# Side-chain edits in a nanobody against a hemerythrin-like domain

The target was a hemerythrin-like domain-containing protein from Gammaproteobacteria.

Target sequence: MIPLDTLKQQHQEIDELINVLSLLIPDEKARKSHIVEGLLKDLAKKVGDHLALEDDTLYKELLVHPDPELQRTARNFLSGSHELRRLFTDYVQHACKPNSKSKECEAFVKESQDLFEMLEKRIKFEESKFYPLAEKA

Starting nanobody, numbered sequentially along the chain: QVQLQESGGGLVQAGGSLRLSCAASGYTYKNYAMGWYRQAPGKEREFVAAIGKTQLTVYADSVKGRFTISRDNAKNTVYLQMNSLKPEDTAVYYCAAFKNIFGQVDYWGQGTQVTVSS

Structure prediction before any mutation:
């Protein structure tokens, strides 16, 4: 039983947070604010909860899919889910804070861009490939 | 090729309200996160509020609880309802549109003046 409506809703919520954070993080004044700090905590929680739900539902079903290429790709995504959760935990710990100095925040902007692009690529692949397969099953 | 046109600014007494509108024309508006910024004389432009493509709204601490951002995708319009206005809210208010991850603001409006008298 794969909760596709819930998974798609979680994707929308994550995408909206990434969009707004992508507007604010490059702004030097905004990224030092408690606004960005709060949004980052929200994002980390939503990503963690989403990945956990996918691992427990979607990826359990895909691991037994008749197509061995899909099984292998699903196995790679399940393995990557653990790594992505670790990366987000580390990322939030190293986030630019209201009292951080400007040069500490430069690395944070680069890290944010890389991590958000990685997450967006995963979301796009899931919605284009895995979610449609789950609807048919 | 998106063009943003702000309206609704003006002169209002402290404690009063105004509603700003930002009408978008051109390419697909619904794919943009939208924001409001303001610039007071002699100060740098500062963030006021942002709204994602659907539900997410974010406010600067100085306006939270007093300002409400909303969007009507059918009309390609973003609104900023400003209540309990204070003299320090006096500024030129700019609409902004942004769709790419870590792109700069893609489009700015021309601005609308808000003046709050005591």
């Amino acid at each position: 039983m794969i909760p596709l409506d819930t998974l798609k809703q979680q994707h929308q919520e994550i995408d909206e947070l990434i969009n707004v954070l992508s507007l604010l993080i490059p702004d030097e004044k905004a990224r030092k604010s408690h606004i960005v700090e709060g949004l980052l905590k929200d994002l980390a929680k939503k990503v963690g909860d989403h990945l956990a739900l996918e691992d427990d539902t979607l990826y359990k079903e895909l691991l037994v899919h008749p197509d061995p290429e899909l099984q292998r790709t699903a196995r790679n995504f399940l393995s990557g889910s653990h790594e992505l959760r670790r990366l987000f935990t580390d990322y939030v710990q190293h986030a630019c804070k209201p009292n951080s100095k400007s040069k500490e925040c430069e690395a944070f902007v680069k890290e944010s861009q890389d991590l958000f692009e990685m997450l967006e690529k995963r979301i796009k692949f899931e919605e284009s490939k895995f979610y449609p397969l789950a609807e048919k099953a | 090729q998106v063009q943003l046109q702000e309206s609704g600014g003006g002169l209002v007494q402290a404690g009063g309200s105004l509603r700003l509108s930002c009408a978008a024309s051109g390419y697909t508006y619904k794919n943009y996160a939208m924001g409001w910024y303001r610039q007071a004389p002699g100060k740098e432009r500062e963030f006021v509020a942002a709204i994602g493509k659907t539900q997410l709204t974010v406010y600067a601490d100085s306006v939270k609880g007093r300002f409400t951002i909303s969007r009507d995708n059918a009309k390609n319009t973003v609104y900023l309802q400003m209540n309990s206005l204070k003299p320090e809210d006096t500024a030129v208010y700019y609409c902004a549109a942004f769709k790419n991850i870590f792109g700069q603001v893609d489009y700015w409006g021309q601005g609308t003046q808000v003046t709050v008298s005591s």

All structures and binding outcomes described here were computed, not measured.

## G52F

Given G52F in CDR2, the binder was predicted to bind the target far worse than the starting design, which remained the incumbent. G52 had only grazed target V20, and with phenylalanine the complex could not be modelled reliably. The site probably lacked room for an aromatic ring, or needed the backbone freedom of glycine.

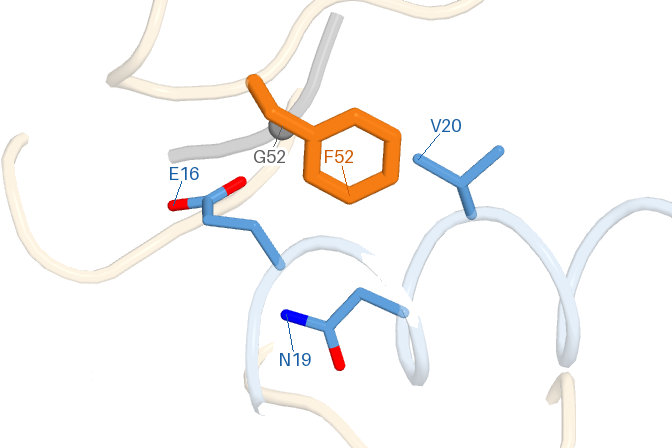
G52F near target E16, N19 and V20, with the old side chain in gray, the new one in orange and target residues in blue. In every panel, a dashed line is a polar contact in that particular model; some don't hold up in repeat predictions, and the text doesn't count them.

## D106I

The model suggested that D106I in CDR3 left affinity far higher than before, and this variant became the incumbent. D106 had made no consistent contact, whereas isoleucine lay against target L23 and P26, a nonpolar surface that plausibly suited it better than a carboxylate.

The pose also shifted. Binder N31 gained a backbone hydrogen bond to target N19, and binder A33 met target N19 and V20. Binder V58, I101 and F102 lost contact with target V20, I18 and S22, respectively. The benefit may therefore have extended beyond the local packing.

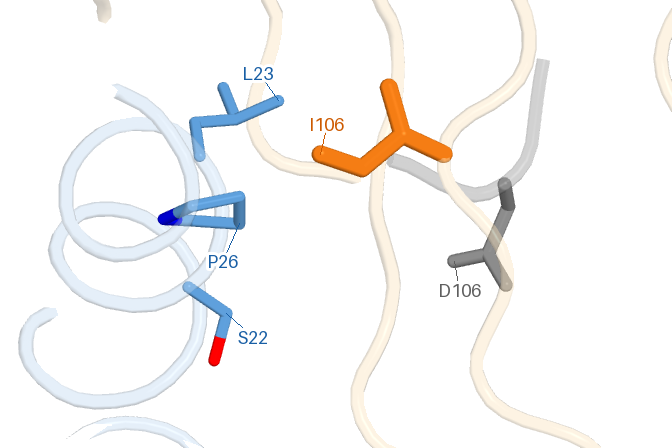
D106I near target S22, L23 and P26, with the old binder laid onto the new pose.

## N100Q

Computationally, the binder carrying N100Q in CDR3 bound far less favorably than the incumbent. N100 had touched target I18 and formed hydrogen bonds with N19 and the backbone of F116. Glutamine kept the I18 and N19 contacts but exchanged the F116 bond for bonds to target S22 and E120, while binder A33 lost contact with target L23. The extra methylene may have carried the amide beyond its best position, a cost the new bonds apparently did not repay.

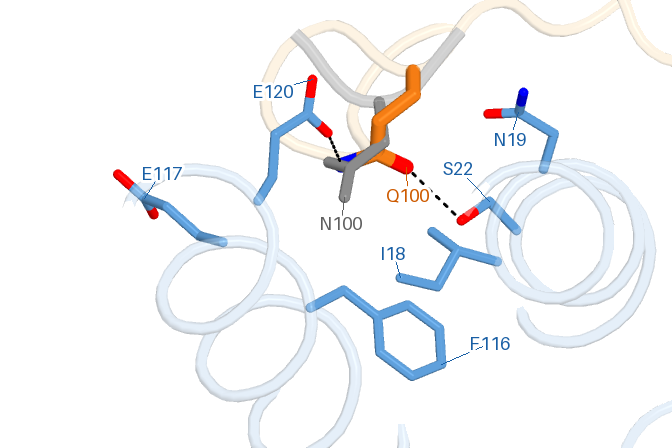
N100Q among target I18, N19, S22, F116, E117 and E120.

## K99N

In the model, variant K99N behaved as a binder roughly equivalent to the incumbent, and the edit was not kept. Both lysine and asparagine at this CDR3 position only brushed target N19, suggesting that the lysine's length and charge contributed little.

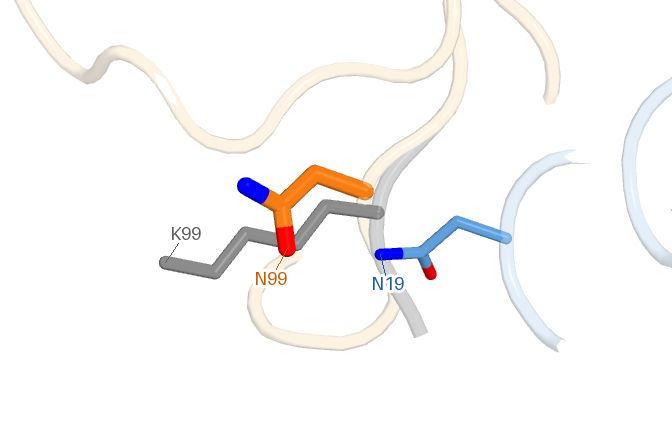
K99N beside target N19.

## L56I

The L56I variant was predicted to lose much of the incumbent's affinity. In CDR2, L56 had formed a backbone hydrogen bond to target E16 and nestled against E16, L17 and V20. Isoleucine yielded no dependable pose. Because the two residues are isomers, the loss pointed to shape: branching next to the backbone may have spoiled the fit.

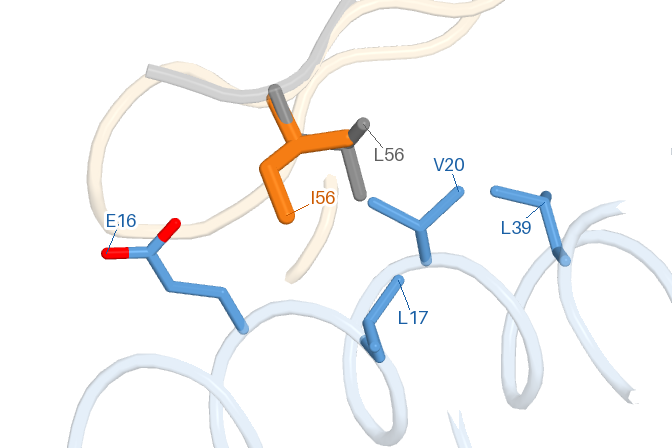
L56I near target E16, L17, V20 and L39.

## L56D

Predicted engagement of the target by the L56D variant waned sharply, and the binder again could not be placed with confidence. Aspartate would have put a negative charge beside target E16 and removed the nonpolar cover from L17 and V20. Together with L56I, this suggested that the site required both the hydrophobicity and the shape of leucine.

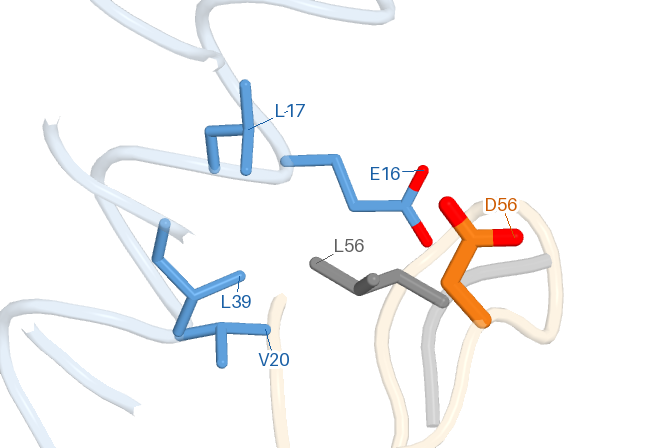
L56D near target E16, L17, V20 and L39, with the variant laid onto the earlier design's pose.

## T54L

With T54L in CDR2, the binder was expected to bind better, and the edit joined D106I in the incumbent. T54 had bonded to target E16 through both backbone and side chain. Leucine kept the backbone bond and spread across target Q12, E13 and E16, whose side-chain methylenes can support nonpolar packing. This broader contact probably outweighed the lost hydroxyl.

Elsewhere, binder F102 reached target K121, binder N31 lost its bond to target N19, and binder E44 approached the like-charged target E28.

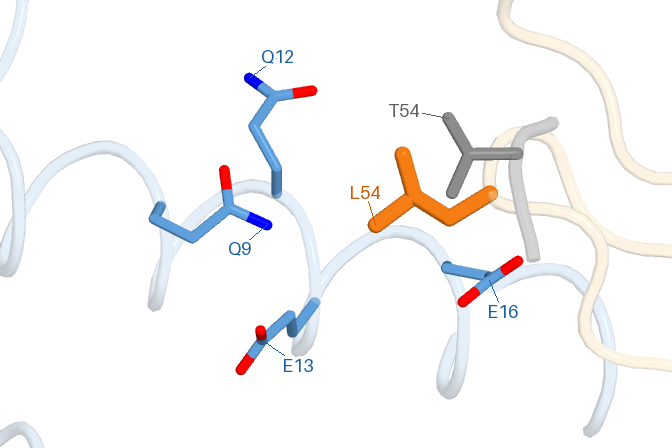
T54L near target Q9, Q12, E13 and E16.

## K53T

The model suggested that K53T in CDR2 left affinity about where it was, so the incumbent stood. K53 had contacted target Q12 and D15, with a hydrogen bond to the former and a salt bridge to the latter. Threonine retained only the backbone bond to target E16, and binder E44 moved away from target E28. The lysine's polar contacts may have added little net benefit, or relief of that repulsion may have offset their loss.

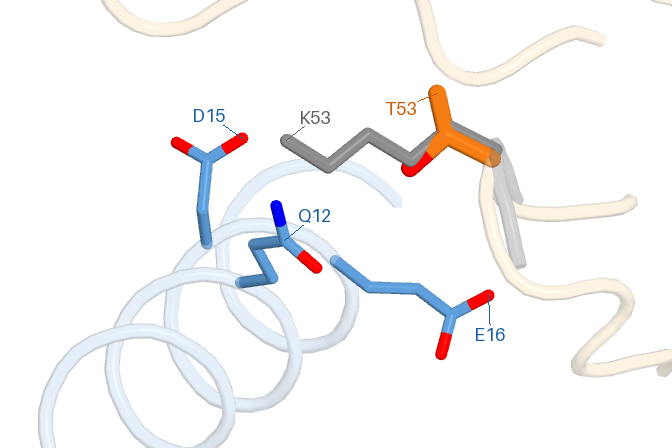
K53T near target Q12, D15 and E16.

## A97V

Computationally, the binder carrying A97V in CDR3 bound comparably to the incumbent, and the edit was not adopted. Alanine and valine both made only marginal contact with target L23. Binder N31 regained its bond to target N19, the repulsion between binder E44 and target E28 disappeared, and binder K53 lost its salt bridge to target D15. These indirect changes may have cancelled or simply mattered little.

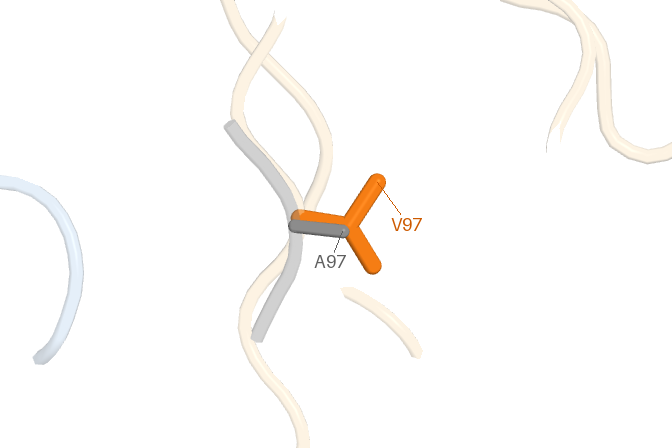
A97V, with no target residue close enough to be drawn.

## Q104R

Variant Q104R behaved as an improved binder in the prediction and became the incumbent. In CDR3, Q104 had lacked a stable partner. Arginine rested against target Q113 and formed salt bridges with D114 and E117, while binder I101 also gained contact with Q113. Its reach and positive charge likely suited this acidic stretch of helix, despite the nearby target K110.

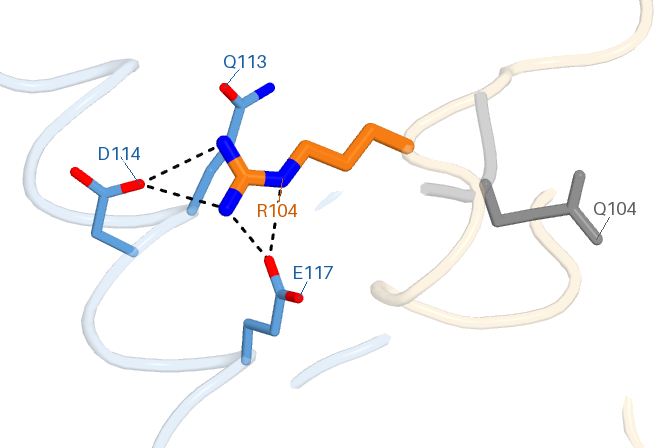
Q104R near target Q113, D114 and E117.

## L54P

The L54P variant was predicted to lose affinity relative to the incumbent. Proline scarcely reached target E16, giving up leucine's backbone bond and its packing along Q12 and E13. Binder K53 lost contacts with target Q12 and D15, and binder A33 with target L23. New interactions of binder R104 with target S22 and E120, and of binder I106 with target P26, did not compensate. Proline's compact ring and missing amide hydrogen probably weakened the hold of CDR2.

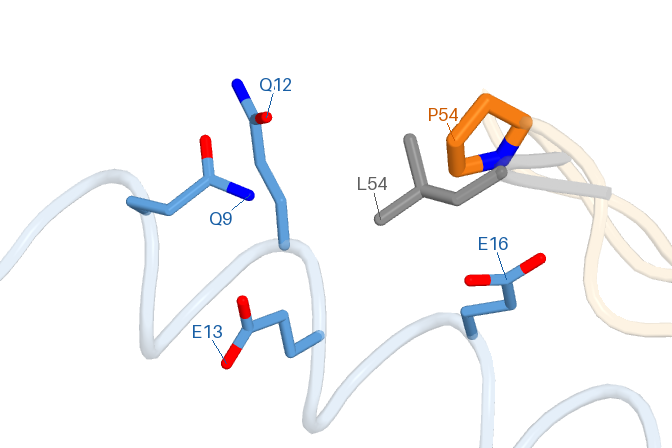
L54P near target Q9, Q12, E13 and E16.

## F102I

Modelled engagement of the target by the F102I variant weakened, and the incumbent was retained. In CDR3, F102 had lain across target E117, E120, K121 and K124, whereas isoleucine only skimmed E117 and K124. Binder K53 also lost its backbone bond to target E16. A broad ring seemed better able to cover the aliphatic portions of these long, charged side chains.

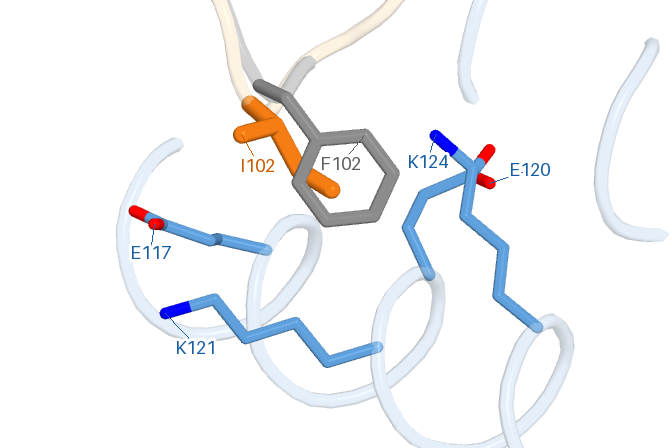
F102I near target E117, E120, K121 and K124.

## L54Y

Given L54Y, the binder was expected to bind worse than the incumbent. Tyrosine preserved the backbone bond to target E16 and the packing with Q12 and E16, but not with E13. Binder A33 and K53 gained backbone bonds to target N19, while binder A33 and L56 lost target V20 and binder K53 lost its bond to target Q12. The larger ring may have displaced CDR2 from its nonpolar contacts.

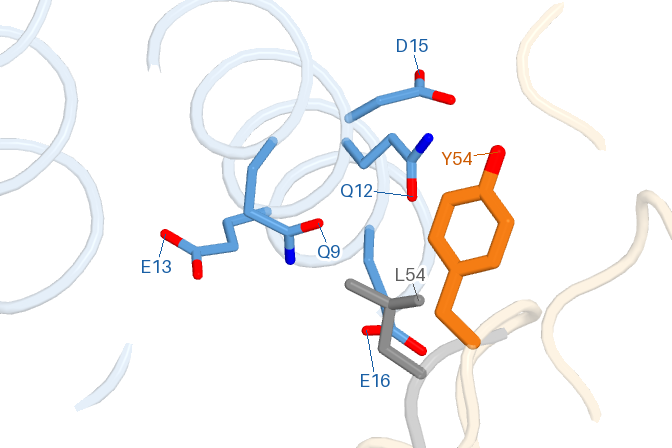
L54Y near target Q9, Q12, E13, D15 and E16.

## I106Y

The model suggested that I106Y left affinity far lower than the incumbent's. Tyrosine contacted target L23, as isoleucine had, so the local contacts did not explain the drop. However, binder K99 lost its backbone bond to target N19, and binder I101 separated from target Q113 and F116. The bulkier side chain may have unseated the rest of CDR3.

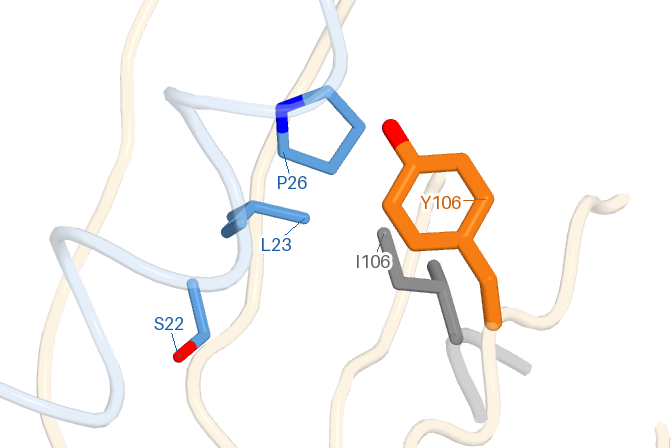
I106Y near target S22, L23 and P26.

## L54D

Computationally, the binder carrying L54D bound far less favorably than the incumbent and adopted no reliable pose. Where leucine had covered target Q12, E13 and E16, aspartate offered little nonpolar surface and was probably repelled by the glutamates.

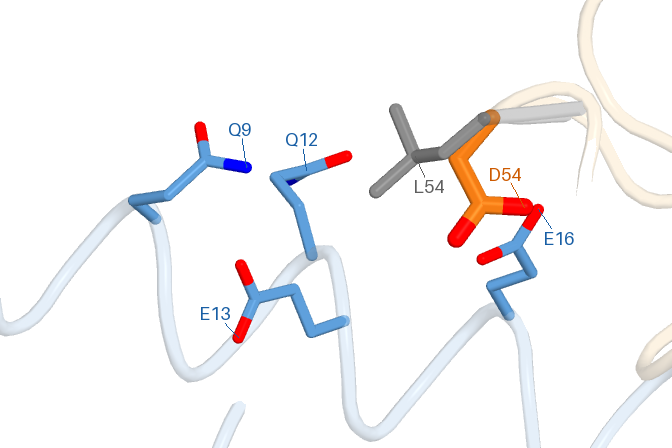
L54D near target Q9, Q12, E13 and E16, with the variant laid onto the earlier design's pose.

## Final design

The best design overall was T54L/Q104R/D106I. It was predicted to bind far better than the starting nanobody, with a confidently modelled interface.

Final sequence: QVQLQESGGGLVQAGGSLRLSCAASGYTYKNYAMGWYRQAPGKEREFVAAIGKLQLTVYADSVKGRFTISRDNAKNTVYLQMNSLKPEDTAVYYCAAFKNIFGRVIYWGQGTQVTVSS

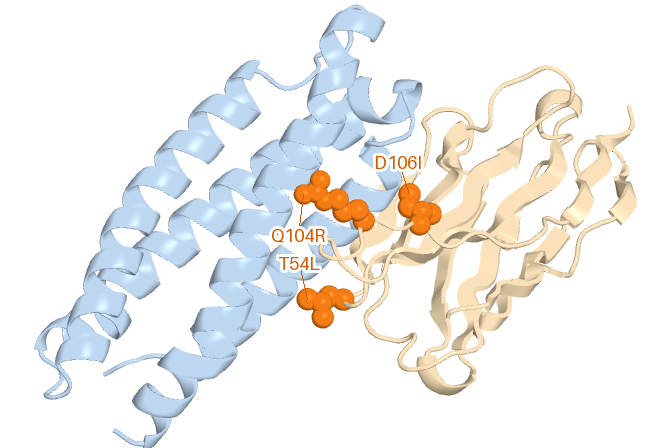
The final complex, with the target in pale blue, the binder in pale orange and the side chains that differ from the start as orange spheres.

## What the target wants from a binder

The predictions favored close-fitting side chains along the target helix bearing E16, V20 and L23. Leucine was preferred at binder position 54, across target Q12, E13 and E16, and at position 56, against target L17 and V20. Isoleucine was preferred at position 106, beside target L23, and glycine at position 52. Binder Q55 added a backbone bond to target E16, and framework residues E46 and F47 met target K29 and L24, although none of these was varied.

Toward the helix bearing target Q113 to K124, the predictions favored asparagine's short amide at binder position 100, an aromatic ring at 102 and a long cation at 104, facing target D114 and E117. Binder positions 53, 97 and 99 tolerated the edits tried.

The predictions disfavored aspartate at binder positions 54, 56 and 106, aromatic bulk at 52, 54 and 106, and proline at 54. Even the conservative L56I and N100Q carried large predicted costs, so similar chemistry was no substitute for matching shape.